Biochemist: What surface does this 79-residue minibinder cover on its target, a DUF309 domain-containing protein from Alphaproteobacteria?

The target is MSAEALAMSPAFIAGTDFFENGFFWEAHEVWEAVWMACPPNSAEHRFVQALIQLANAELKLAMDKPHAAMRLCAIAEGHLSEAALSGRKDVLGVSVSWLEGAIGQCRDRATKPARSAL

The starting binder is NRFEQLYNYLKNKFPGVSDEDLKLIASNQIPLQDFALTHSPKETKKLVKKYLKKFKGKPVYKEVKRLWFKMFDFYFKDQ

Predicted starting complex, target first:
């Protein structure tokens, strides 16, 4: 499936909506379907892997498991780094810098529990 | 909202299941997911079994059971 079709797919859009509303398992489930449809070793494939691992990290953080969340953020950063090797600023219509920031915010919350959400 | 999003997900996942049953699944899944955030795997699985009783005798029973146990295995895996 083309990158354009994947970006516009109901599964990709639904995953973003689920993630934003704290349904991290559902986001993982629908994004996994997108990931399976990506070309192997593509920037898209690596980018969706990063999204999936961020959803997993956010779930662990919500469960008060900050060490698991930190490990998953590191995995997500690794996938995003590989996706970004092409120099692209956007993958599947989503900003690389936004995802980098989202992973960083999750990691920061995992290292500063209960003290600050600002 | 969360109920609407989950209902739409379930409708797509369980084609042919009545709206009444899809709403029952969604309305019970949300408090189970919230419970799992602050309780042990053992406590959560006990509550899942309790909520599953509401689906006994319904055609969707086995699918809901499979969905919820798969989901909470994911919640509690070591990662």

Structural biologist: A mostly helical surface, with an aromatic and acidic patch around target Phe18, Trp25, Glu26 and Glu29, and a stretch including Leu59, Lys60 and Met63. All structures and outcomes here are computed, and none has been tested experimentally. Each mutant alters the template, meaning the best binder so far.

Biochemist: Binder Gln33 hydrogen-bonds to target Glu26, while Phe74 and Tyr75 lie against target Trp25 and Leu59. Do Q33E, F74L and Y75K hurt or help?

Structural biologist: They hurt predicted binding badly. No reliable placement emerges, but losing two rings and bringing an acid toward Glu26 are plausible causes.

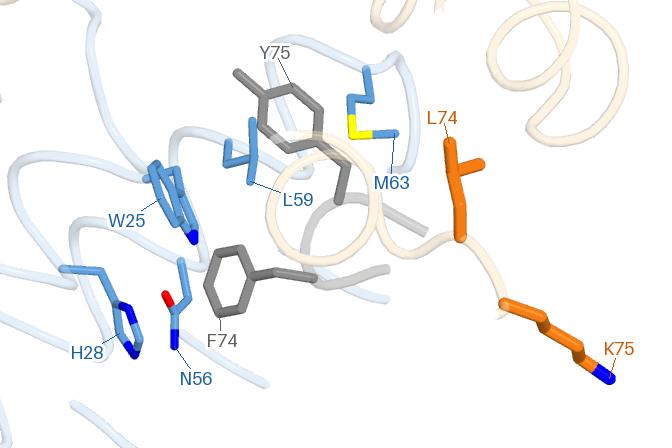
F74L and Y75K overlaid on the template's pose near target Trp25 and Leu59, with old side chains gray, new ones orange and target residues blue. Here and below, any dashes link polar atoms that lie close in one sampled model; the description keeps to bonds found in a majority of the models.

Biochemist: Binder Tyr9 touches target Phe18 and Val30. Does Y9R, with Q33R replacing Glu26's partner, strengthen or weaken the complex?

Structural biologist: It greatly weakens the modelled complex. Arg9 keeps both neighbours, though it probably suits them less than a ring, and Arg33 bonds to the backbone of target Gly22 instead.

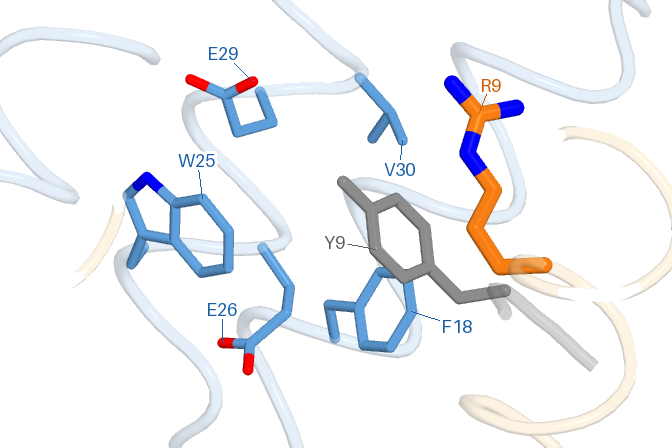
Y9R beside target Phe18 and Val30.

Biochemist: Binder Gln5 meets target Phe18, and Phe74 sits among target Trp25, His28, Asn56 and Leu59. How do you rate Q5M with F74Y?

Structural biologist: Helpful, by prediction, so this becomes the template. Tyr74 keeps those neighbours and adds a hydrogen bond to Asn56, while Met5 also reaches target Asp17, Asn21 and Phe23. Either the new hydroxyl or the broader packing could be responsible.

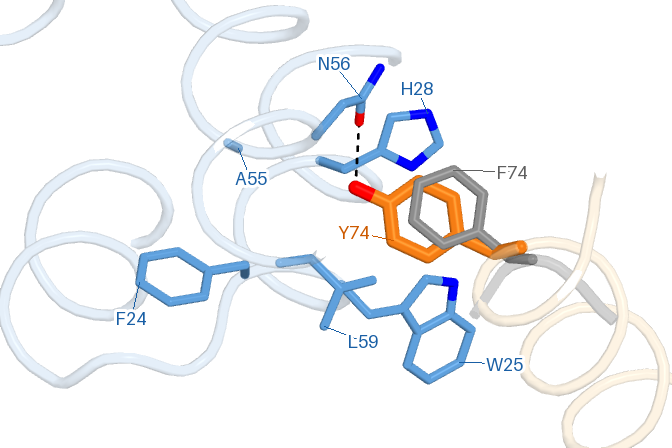
F74Y among target Trp25, His28, Asn56 and Leu59.

Biochemist: Binder Arg2 touches target Phe23, Leu67 touches target Trp25, and Lys70 forms a salt bridge with target Glu29. Would you keep or drop R2M, L67D and K70R?

Structural biologist: Keep them as the template; predicted binding improves. Met2 stays on Phe23 and Asp67 only grazes Trp25. Arg70 holds the bridge and also lies against Trp25, perhaps because its flat, charged end suits both acid and ring.

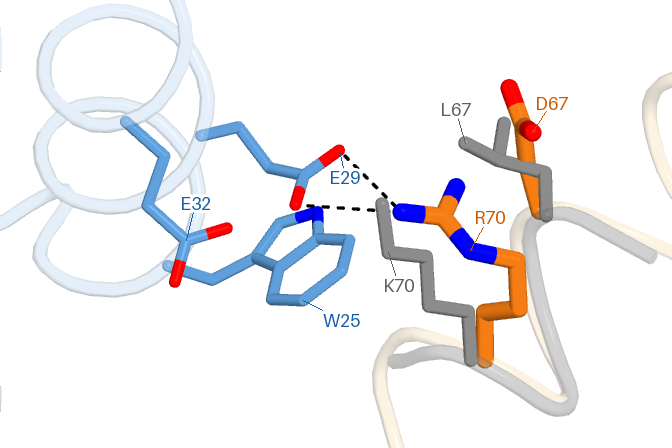
K70R and L67D near target Trp25 and Glu29.

Biochemist: Binder Met2 touches target Phe23, Gln29 and Gln79 hydrogen-bond to target Glu26 and Lys65 respectively, and binder Arg66 has no lasting contact. Do M2R, Q29V, R66K and Q79V favour binding?

Structural biologist: They are predicted to favour it, and all enter the template. Arg2 keeps Phe23, while Val29 and Lys66 lack steady partners. Val79 meets target Leu72 and makes a backbone hydrogen bond to target Arg71, possibly anchoring the tail. Binder Lys13 gains a salt bridge to target Glu29, though binder Asp67 now sits near that acid.

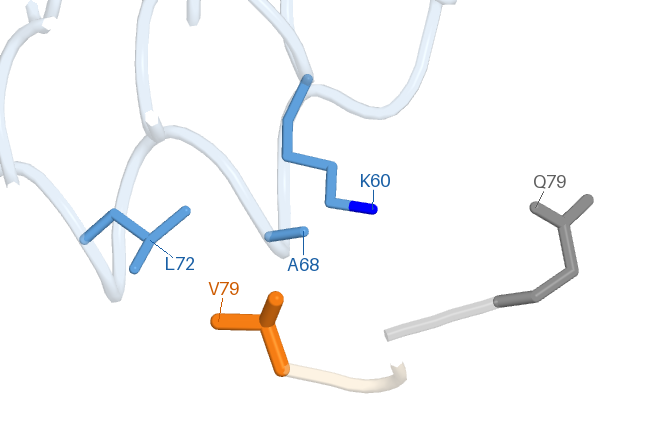
Q79V near target Ala68 and Leu72, with the old binder overlaid on the new pose.

Biochemist: Do Y9K, D67Y and Y74F hurt or help? Tyr9 covers target Phe18, Glu26 and Val30, Asp67 neighbours target Glu29, and Tyr74 bonds to target Asn56.

Structural biologist: They hurt predicted binding. Lys9 bridges to Glu29 and Tyr67 meets target Trp25, but binder Arg70 leaves Trp25 and the Asn56 bond disappears. Those losses may outweigh the gains.

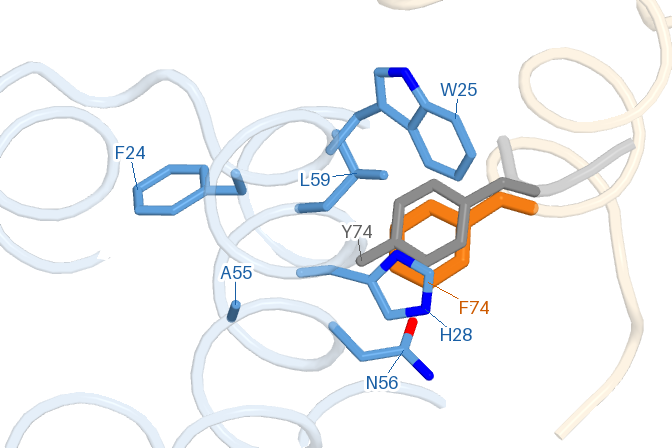
Y74F beside target His28 and Asn56.

Biochemist: Binder Arg2 rests on target Phe23, and Phe76 on target Met63. Do R2F and F76D strengthen or weaken the complex?

Structural biologist: They weaken it sharply in the prediction. Phe2 adds target Phe18, but Asp76 abandons Met63, probably because a carboxylate suits that greasy side chain poorly.

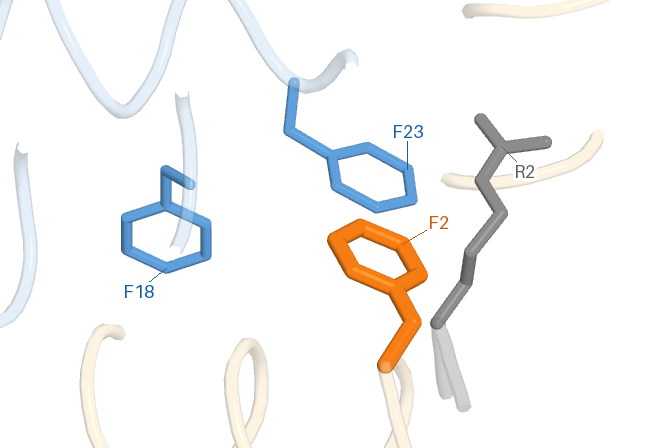
R2F beside target Phe18 and Phe23.

Biochemist: Rate Y74F, Y75E and F76I. Tyr74 bonds to target Asn56, Tyr75 covers target Leu59 and Met63, and Phe76 shares Met63.

Structural biologist: Very harmful to computed binding. The binder shifts, Phe74 leaves Asn56, and Glu75 and Ile76 hold nothing steadily. The run of rings seems to seat this helix.

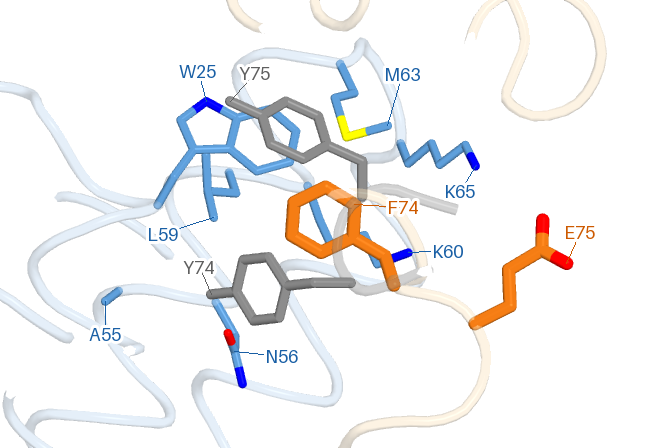
Y74F and Y75E near target Trp25, Leu59 and Met63.

Biochemist: Keep or drop Y9F, K13L, Y74F and V79W? The old residues' target partners include Phe18, Glu29, Asn56 and Leu72, respectively.

Structural biologist: Drop them; predicted binding suffers greatly. Both phenylalanines still pack, but the Lys13 bridge and Asn56 bond vanish, and Trp79 moves to target Lys65. Several lost anchors probably add up.

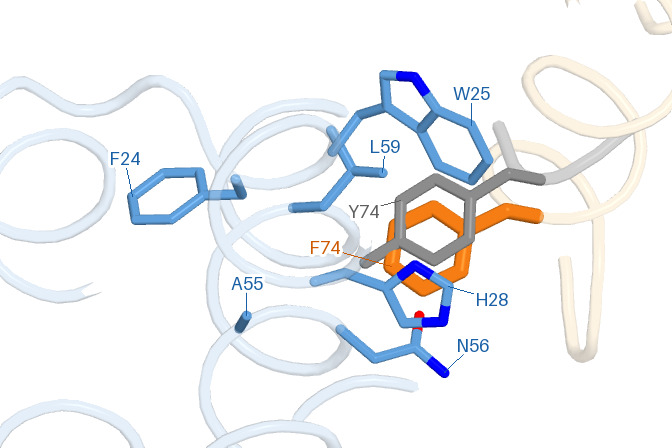
Y74F among target Trp25, Asn56 and Leu59.

Biochemist: Binder Arg2, Leu37 and Val79 touch target Phe23, Ala62 and Leu72, respectively. Do R2F, L37W and V79Q favour binding?

Structural biologist: They strongly disfavour it, as modelled. Phe2 adds target Asn21 and Trp37 adds target Phe24, but Gln79 comes loose and binder Lys77 loses its backbone bond to target Lys60. Extra bulk apparently cannot compensate for a detached tail.

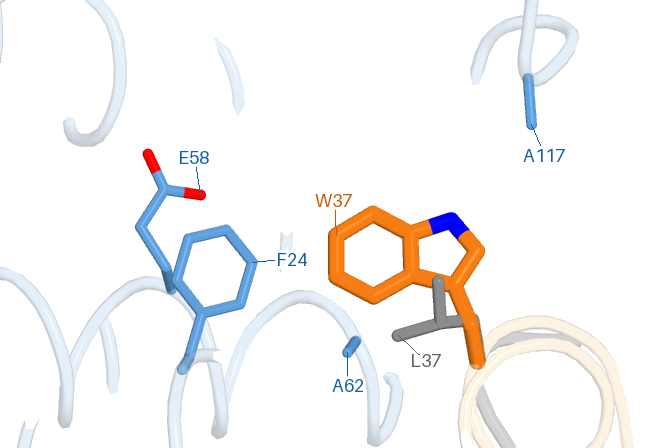
L37W near target Phe24 and Ala62, with the old binder overlaid on the new pose.

Biochemist: Do Y74N and Y75W hurt or help, given that these tyrosines sit against target Asn56 and Met63, respectively?

Structural biologist: They hurt predicted binding severely. Trp75 packs broadly, but the binder shifts and Asn74 merely brushes target Glu32. Asparagine is probably too small to fill the ring's place.

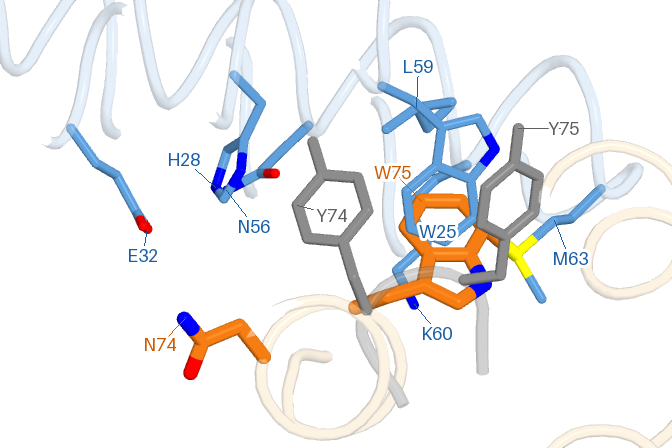
Y74N and Y75W near target Trp25, Asn56 and Met63.

Biochemist: Binder Pro41 has no steady partner, while Asp67, Tyr74 and Val79 adjoin target Glu29, Asn56 and Leu72. Do P41K, D67Y, Y74F and V79Q strengthen the complex?

Structural biologist: The predicted complex is much weaker. Again Tyr67 meets target Trp25 as binder Arg70 leaves it, suggesting competition. The Asn56 bond and binder Lys13's bridge go too, and Gln79 turns to target Lys65.

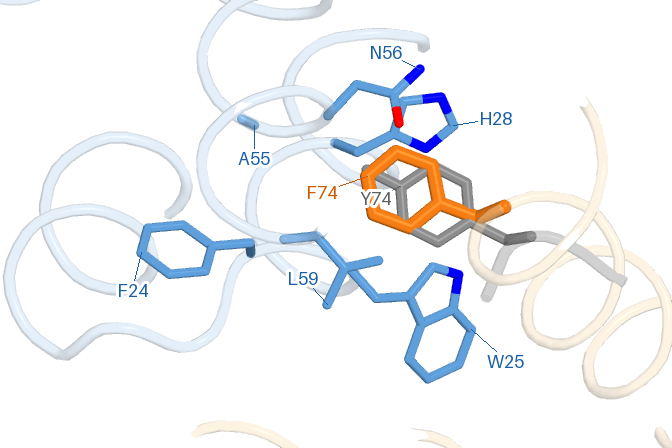
Y74F near target Trp25 and Asn56.

Biochemist: How do R2Y and F76V rate, replacing the residues on target Phe23 and Met63?

Structural biologist: Very damaging, by prediction. Tyr2 gains a hydrogen bond to target Glu26, but binder Leu6 loses its contact there, and Val76 seems too short to reach Met63.

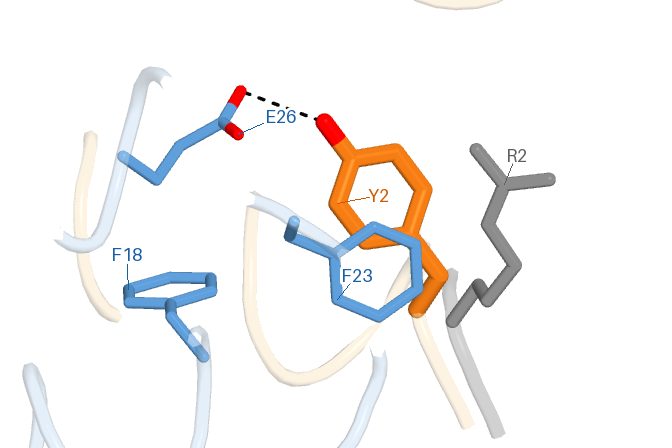
R2Y beside target Phe18, Phe23 and Glu26.

Biochemist: Keep or drop Y9A, D67E, F76M and K77Q? The originals adjoin target Val30, Glu29, Met63 and Lys60, respectively.

Structural biologist: Drop them; expected binding falls steeply. Ala9 retains only target Phe18 and Met76 just skims Met63, so lost ring packing is the likely cost. Glu67 still faces a like charge, and Gln77 keeps the backbone bond.

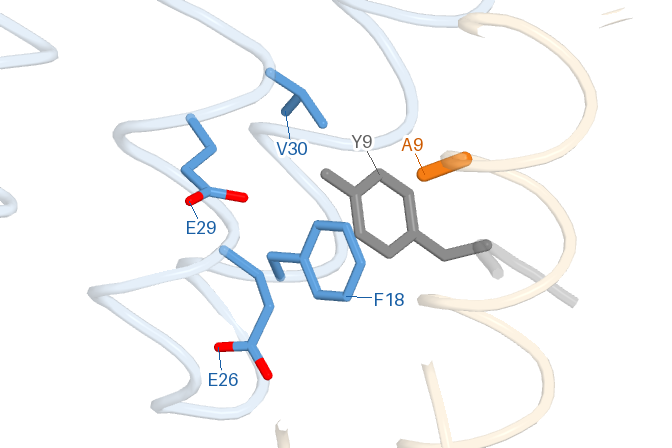
Y9A near target Phe18 and Val30.

Biochemist: Do R2D and Y9M, replacing the residues on target Phe23 and Phe18, favour binding?

Structural biologist: They heavily disfavour predicted binding. The binder finds no dependable position, so contacts cannot explain why.

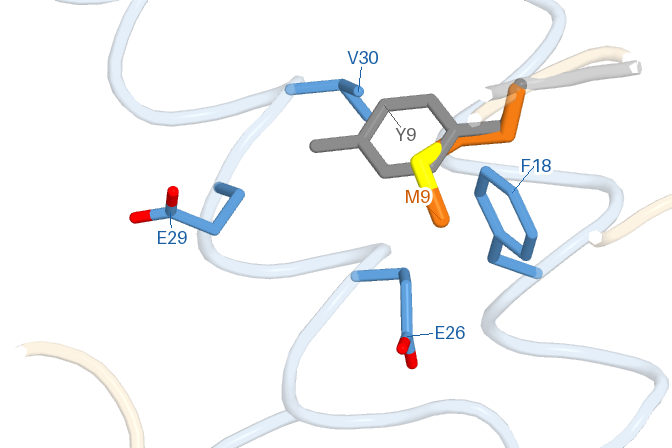
Y9M overlaid on the template's pose near target Phe18 and Val30.

Biochemist: Binder Arg70 and Met71 both touch target Trp25, and Arg70 bridges to target Glu29. Do R70Y and M71N hurt or help?

Structural biologist: They hurt greatly in the prediction. Asn71 keeps Trp25 and hydrogen-bonds to Glu29, but Tyr70 loses both. A neutral bond may be a poor substitute for the charge pair.

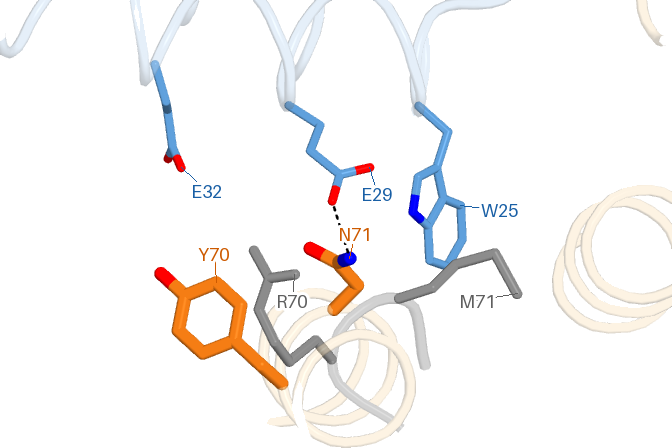
R70Y and M71N near target Trp25 and Glu29.

Biochemist: Do K13E, L37V, K77L and V79I strengthen or weaken the complex? The current partners are target Glu29, Ala62, Lys60 and Leu72, respectively.

Structural biologist: They weaken the modelled complex markedly. The tail keeps its backbone bonds, but the binder shifts, Val37 moves to target Met63, and Glu13 loses the bridge, plausibly repelled by Glu29.

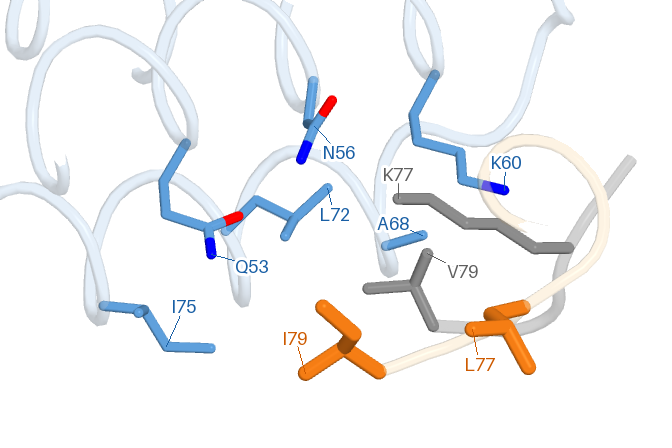
K77L and V79I near target Lys60 and Leu72.

Biochemist: Rate Y9L, Q33D and A36S. Tyr9 covers target Phe18, Gln33 bonds to target Glu26, and Ala36 grazes target Met63.

Structural biologist: Very harmful to predicted binding. Without a trustworthy pose, I can only suspect the missing ring and repulsion between Asp33 and Glu26.

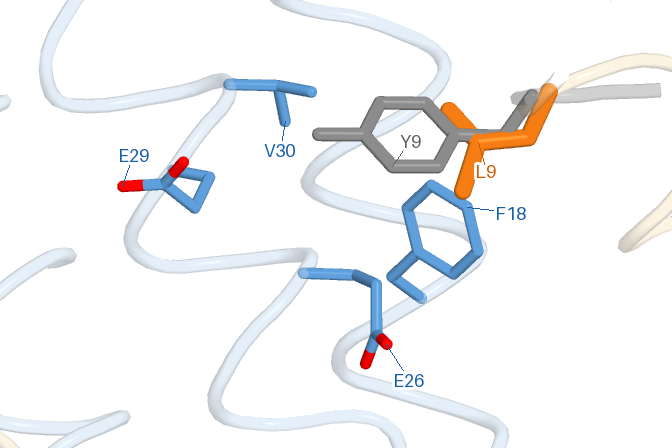
Y9L overlaid on the template's pose near target Phe18 and Glu26.

Biochemist: Keep or drop L6I, L37I and R70T? The leucines touch target Glu26 and Ala62, and Arg70 holds target Trp25 and Glu29.

Structural biologist: Drop them; computed binding suffers badly. Both isoleucines preserve those contacts, whereas Thr70 loses Trp25 and Glu29, making it the likeliest cause.

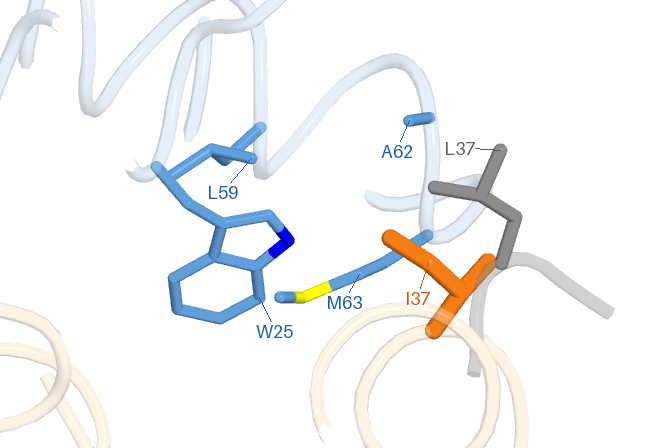
L37I beside target Ala62 and Met63.

Biochemist: Which design comes out best?

Structural biologist: The template carrying Q5M, Q29V, R66K, L67D, K70R, F74Y and Q79V. Its interface is predicted with confidence and ranks far above the starting one.

Its sequence is NRFEMLYNYLKNKFPGVSDEDLKLIASNVIPLQDFALTHSPKETKKLVKKYLKKFKGKPVYKEVKKDWFRMFDYYFKDV

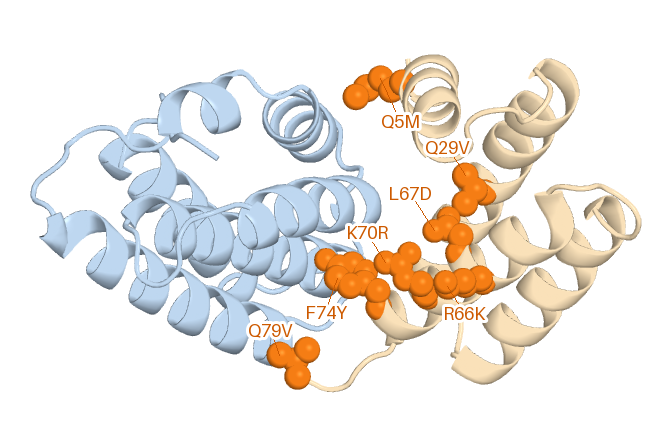
The whole final complex, with the target pale blue, the binder pale orange and side chains that differ from the start as orange spheres.

Biochemist: So what does this target want from a binder?

Structural biologist: Every mutant combines changes, so individual roles are inferred. The predictions favour aromatic residues at binder positions 74 to 76: a tyrosine bonding to target Asn56 beside Trp25, then rings covering target Leu59 and Met63. They also favour binder Tyr9 and Met5 around target Phe18.

The target's acids appear to want positive or hydrogen-bonding partners: binder Lys13 and Arg70 for Glu29, and binder Gln33 for Glu26. In the binder's tail, the backbone bond at 77 survives different side chains, while a compact hydrophobic residue at 79 reaches target Leu72.

The predictions argue against stripping away those rings, replacing Arg70 with an uncharged residue, or putting acids at binder positions 13, 33, 75 or 76. Added contacts alone are not enough: rings at binder positions 2, 37 and 67 all gain some, yet appear only in mutants predicted to bind worse.